User: What is the target, and where is the site?

Advisor: It is a bacterial DUF4160 domain-containing protein. The site spans several strands, their loops and part of a helix. Every structure and binding outcome here is a prediction, with no measurement behind it.

User: The target sequence is: MFRIKGYRFYFLSNEESRMHIHIECEDGEAKFWIEPIVSLATYCRLKSHKLNEIQRIVEWKKDEIVKEWKKYFGKR
The starting antibody Fv is: VH: EVQLLESGGGLVQPGGSLRLSCAASGFTLSSYWMAWVRQAPGKGLEWVSLLTRFSGETYYADSVKGRFTISRDNSKNTLFLQMNRLRVEDTAVYFCVRLVFRGGFYADLWGRGTLVTVSS VL: DIQMTQSPSTLSASVGDRVTMTCRASQTITDYLAWYQQKPGKAPKLLIYQASKLESGIPSRFSGSGSGTEFTLTISSLQPDDVATYYCQQDYILFTFGLGTKVEIK

Predicted starting complex, target first:
């Protein structure tokens, strides 16, 4: 979906119907729920300062993420 | 030195099962996203299944969902694809692939492939 | 799924020619595109990633361009070793390959 500060923010599937976004970087990965509020779902190998930074980016980009999710998965 | 080697292909009847193995050498398999990609005879490439690094989340193409299971054994540095309820349209060469993260995921290492034939 | 359409399906050219093939995505994939080369009986080999970045060890006569929905692979001077089928692959949401462009020497 987009890249910021070495983080890739992307979608994989809608097998989980709750809106979410995946994050990958060199040293780890995370998943955030988008609704009802932005919250950490799972993570691997990321420290809290990186998870906090990622959460701020997801919150900043929330409207774009919701729009893109609905565009790709809302028609299924 | 760095290579992937698939095994376990063969001839099987529709409804049957096969388990493919992919031995990795020269690198740690769990440090990379790993995938299975197949190619039917004379046809193009189709991704089949994905296993993420670290957390080991799994994803499947719709055509195989519920029938195929990707897994790994880190102690043996080996990737697996369990294929159940096989159909004639699953006939293909199956490639094990390594995906490197470079802001996206790209298949920089491919095995030689193993042939699966599903025929009555 | 995001569909990838490659054209032409077959391309015949002479050694030394500049050849161009295209890949079109059914929706924007920004620059999440790779190109692979596959010779008969062999596994594919990565040529280009991120639409335009050349993989290590690939000859500089190969180049990629494009963004959004339309992408181009160019071989600046076709060599006999370049006879192969070329596949594009999107990495925007999961993975989808095009059907390939077969390149032949005439």
Each chain is numbered sequentially. Binder residues carry VH or VL, and unprefixed residues are the target's.

Tell me whether VH F105R with VL Y32N affects binding.

Advisor: It seems to: predicted binding weakens. VH R105, in CDR-H3, adds a salt bridge to E24 but sits near the like-charged R8. VL N32, in CDR-L1, hydrogen-bonds to R3 and R8 but loses the tyrosine's packing against them. Either could be responsible.

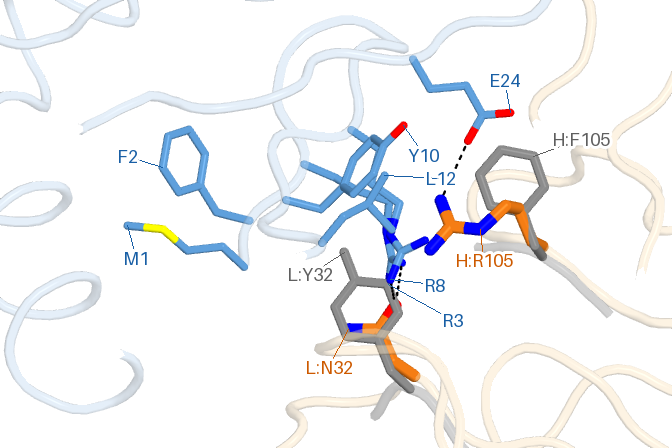
VH F105R and VL Y32N near R3, R8 and E24, with old side chains gray, new ones orange and target residues blue. Only one of the repeated predictions is pictured each time, with dashes for its possible hydrogen bonds; the text counts only contacts that most of the models share.

User: Could VH T52N with VH F54Q weaken the interaction?

Advisor: Yes, it likely weakens it greatly, and no reliable pose emerges. In CDR-H2, VH T52 only grazes E29, while VH F54 rests against D27, G28, C44 and R45. Losing that ring is a plausible cause, though the mutations come together.

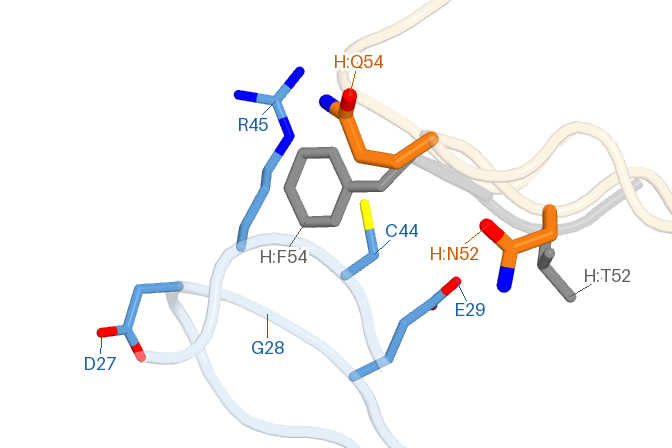
VH T52N and VH F54Q laid onto the earlier pose, near E29, C44 and R45.

User: If the binder carried VH Y106W and VL I93Y, would binding get stronger?

Advisor: No, predicted binding stays about the same. Neither residue at VH 106 makes lasting contact. VL Y93, in CDR-L3, keeps the isoleucine's contacts with F11 and Y72 and reaches F73, while VL I2 leaves Y72. The starting sequence remains the working design.

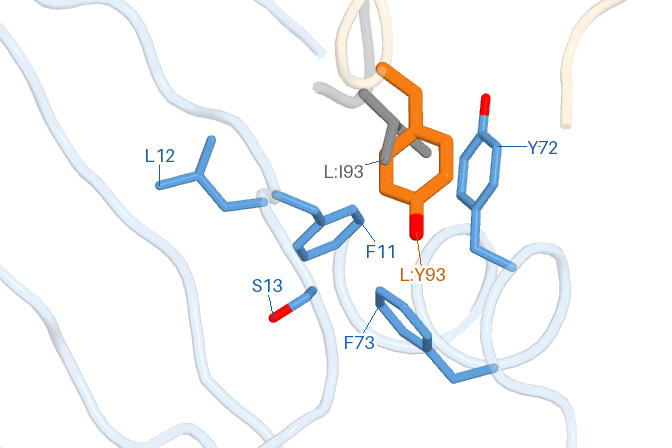
VL I93Y beside F11, Y72 and F73.

User: Does VL Y92S strengthen binding?

Advisor: No, modelled binding gets weaker. VL Y92 lies against M1 and hydrogen-bonds to E68, whereas serine only brushes its neighbours. It is probably too short to fill that space.

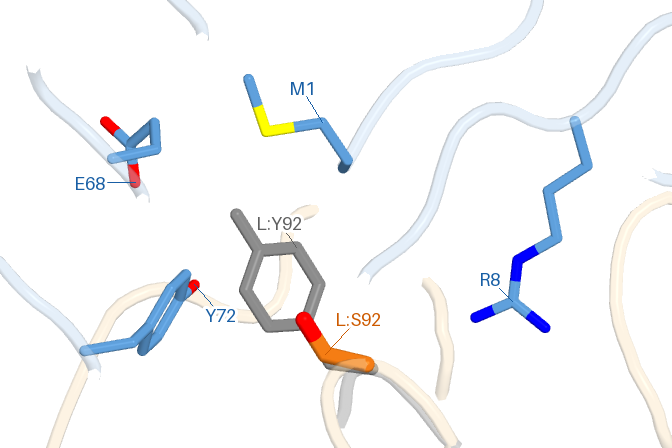
VL Y92S beside M1 and E68.

User: Tell me whether VH S55L with VL T30S affects binding.

Advisor: It seems to: predicted binding improves, and this becomes the working design. VH L55 gives up serine's side-chain hydrogen bond to E29, keeps the backbone one, and nestles against E29, A30, T42, Y43 and C44. Covering that surface is the likelier explanation, since VL 30 has no stable contact before or after.

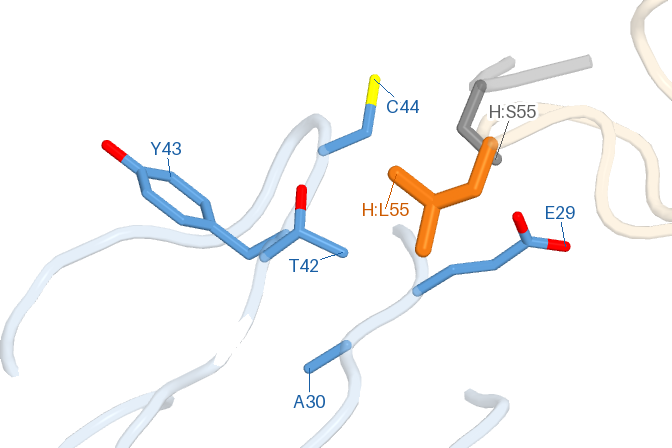
VH S55L near E29, T42, Y43 and C44.

User: Could VL D91F weaken the interaction?

Advisor: Yes, it likely weakens it sharply, leaving no trustworthy pose. VL D91 holds R8 through a salt bridge and a backbone hydrogen bond. Phenylalanine cannot pair with that charge, and its bulk may not fit.

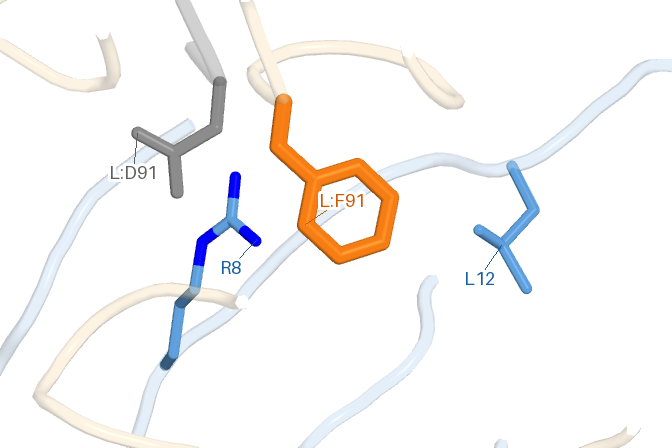
VL D91F near R8 and L12.

User: If the binder carried VL Y92D, would binding get stronger?

Advisor: No, it is expected to weaken greatly instead. The backbone hydrogen bonds to M1 and R8 survive, but the packing against M1 goes. As with serine, a small polar group seems a poor substitute for the ring.

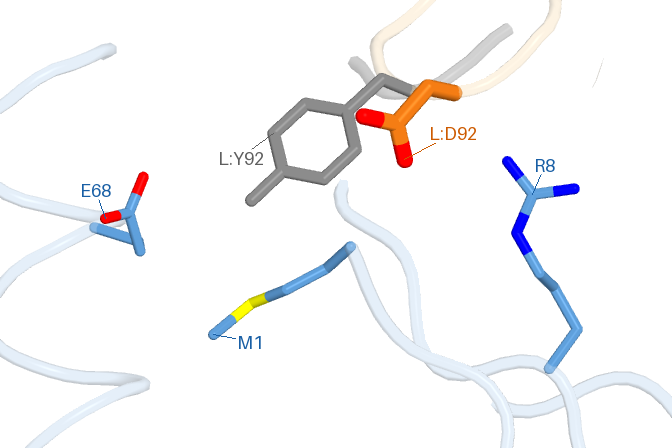
VL Y92D near M1, R8 and E68.

User: Does VH Y59T with VL I93Y strengthen binding?

Advisor: Yes, it strengthens predicted binding, and both join the working design. VH T59 still touches L12 and adds a hydrogen bond to its backbone. VL Y93 stays against Y72 and now hydrogen-bonds to E68. VL I93Y brings no gain in the earlier pairing, so the threonine or the changed context may matter.

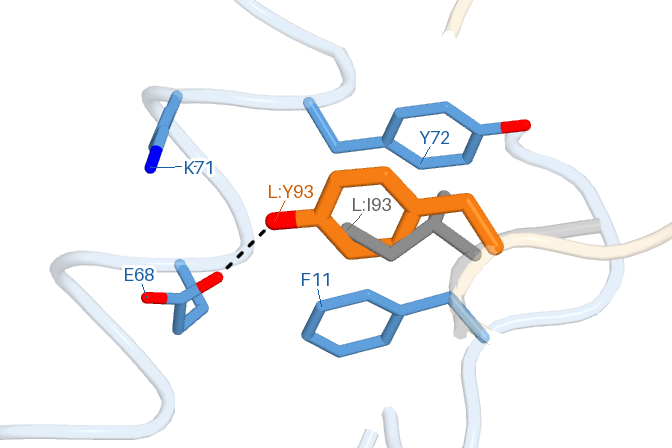
VL I93Y near F11, E68 and Y72.

User: Tell me whether VL L94G affects binding.

Advisor: It doesn't appear to in the predictions, and leucine stays. VL L94 only skims F11 and L12, and glycine makes no lasting contact. The hydrogen bond from VH T59 to L12 also disappears, which suggests it is dispensable.

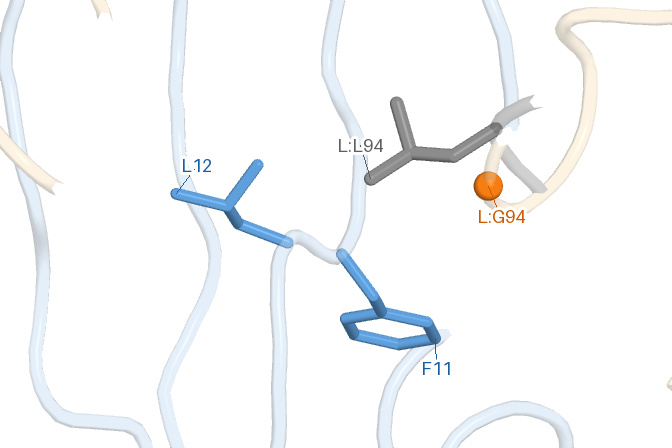
VL L94G beside F11 and L12.

User: Could VH R53N weaken the interaction?

Advisor: Yes, it likely weakens it considerably. VH R53 forms salt bridges with E24 and E29 and hydrogen-bonds to the backbone of C25 and E26. Asparagine manages only a hydrogen bond to E24, and VH W33 loses its hold on that residue. This acidic patch seems to need a long, positive side chain.

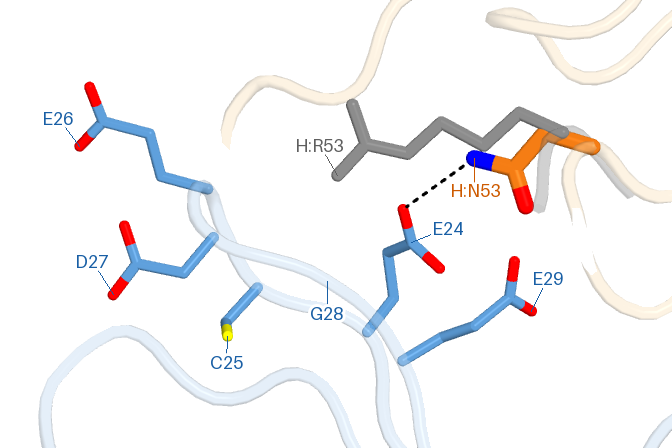
VH R53N among E24, C25, E26 and E29.

User: If the binder carried VH T52S and VH L55S, would binding get stronger?

Advisor: No, modelled binding would be much weaker. VH 52 loses its contact with L12. VH S55 regains its side-chain hydrogen bond to E29 but abandons T42, Y43 and C44. That fits a preference for leucine, although neither mutation is isolated.

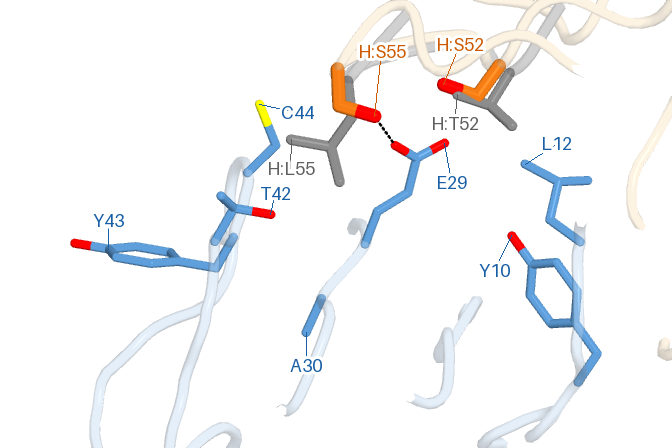
VH T52S and VH L55S near L12, E29, T42, Y43 and C44.

User: Does VH F105D with VL D91G strengthen binding?

Advisor: No, predicted binding gets far weaker. VL G91 lets go of R8, and VH D105 takes over the salt bridge while losing the phenylalanine's packing on Y10 and E24. Apparently the relocated charge cannot make up for these losses.

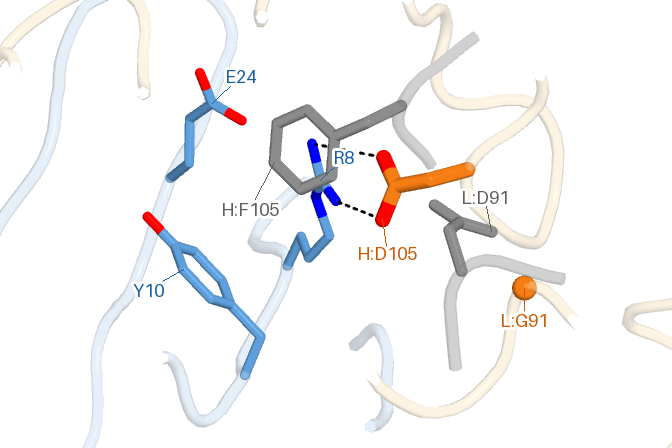
VH F105D and VL D91G around R8, Y10 and E24.

User: Tell me whether VH F54R with VH L55F affects binding.

Advisor: It seems to: computed binding weakens greatly. VH R54 still touches C44 and R45, but loses G28 and E29 and brings positive charge close to R45. VH F55 covers much the same surface as leucine, without the backbone hydrogen bond to E29. Both repulsion and a shifted loop could contribute.

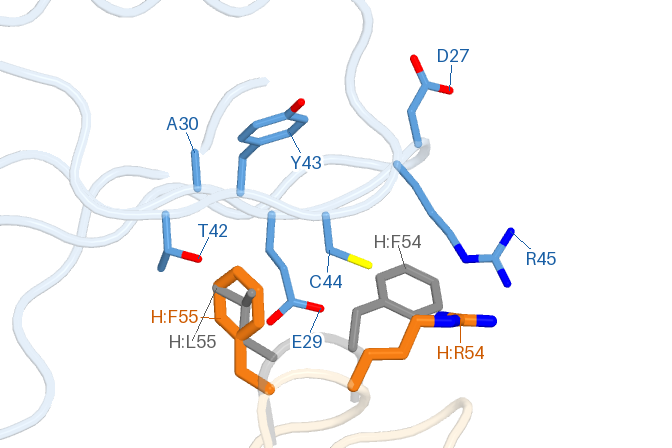
VH F54R and VH L55F near E29, C44 and R45.

User: Could VH L55F with VH F101Y weaken the interaction?

Advisor: Yes, it likely weakens it severely. VH Y101 keeps its packing on R8, E24 and C25 and adds hydrogen bonds to the target backbone, which does not explain the decline. VH F55 again lacks the backbone bond to E29. Its presence in both variants makes it a suspect, without proving the case.

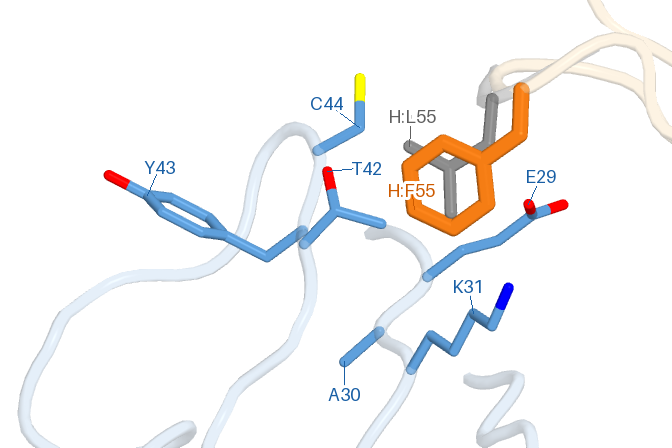
VH L55F near E29, T42, Y43 and C44.

User: If the binder carried VL Y32F, would binding get stronger?

Advisor: Yes, it is predicted to get stronger, and the mutation joins the working design. Removing the hydroxyl costs the hydrogen bonds to R3, but the ring stays against R3 and R8 and also meets F2. The backbone of VH G103 now hydrogen-bonds to R3. Ring packing seems to matter more here than polar contacts.

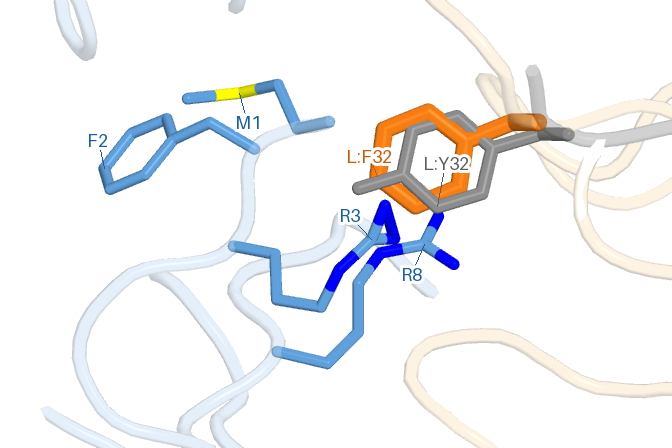
VL Y32F beside F2, R3 and R8.

User: Which design is best overall?

Advisor: The one carrying VH S55L and Y59T with VL T30S, Y32F and I93Y. Its modelled interface is confident, and its predicted binding is far better than at the start.

Its sequence is: VH: EVQLLESGGGLVQPGGSLRLSCAASGFTLSSYWMAWVRQAPGKGLEWVSLLTRFLGETTYADSVKGRFTISRDNSKNTLFLQMNRLRVEDTAVYFCVRLVFRGGFYADLWGRGTLVTVSS VL: DIQMTQSPSTLSASVGDRVTMTCRASQTISDFLAWYQQKPGKAPKLLIYQASKLESGIPSRFSGSGSGTEFTLTISSLQPDDVATYYCQQDYYLFTFGLGTKVEIK

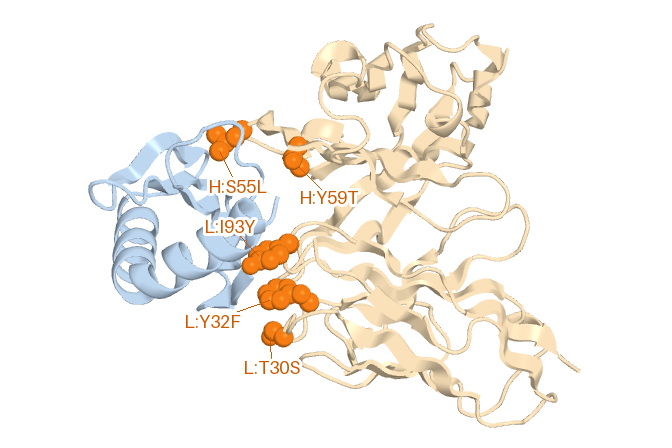
The final complex, with the target pale blue, the binder pale orange and side chains that differ from the start as orange spheres.

User: What does this target want from a binder?

Advisor: The predictions favor arginine at VH 53 for the acidic patch around E24, and aspartate at VL 91 for R8. They also favor rings around those charges: tyrosine at VL 92 against M1, and phenylalanine at VL 32 against F2, R3 and R8. Evidence from paired mutations supports phenylalanine at VH 54 and VH 105, leucine at VH 55 over T42 to C44, and threonine at VH 59 together with tyrosine at VL 93. VL 94 tolerates losing its side chain.

They argue against removing either charged anchor or trading packed rings for small polar groups, and more tentatively against positive charge beside R8 or R45 and phenylalanine at VH 55.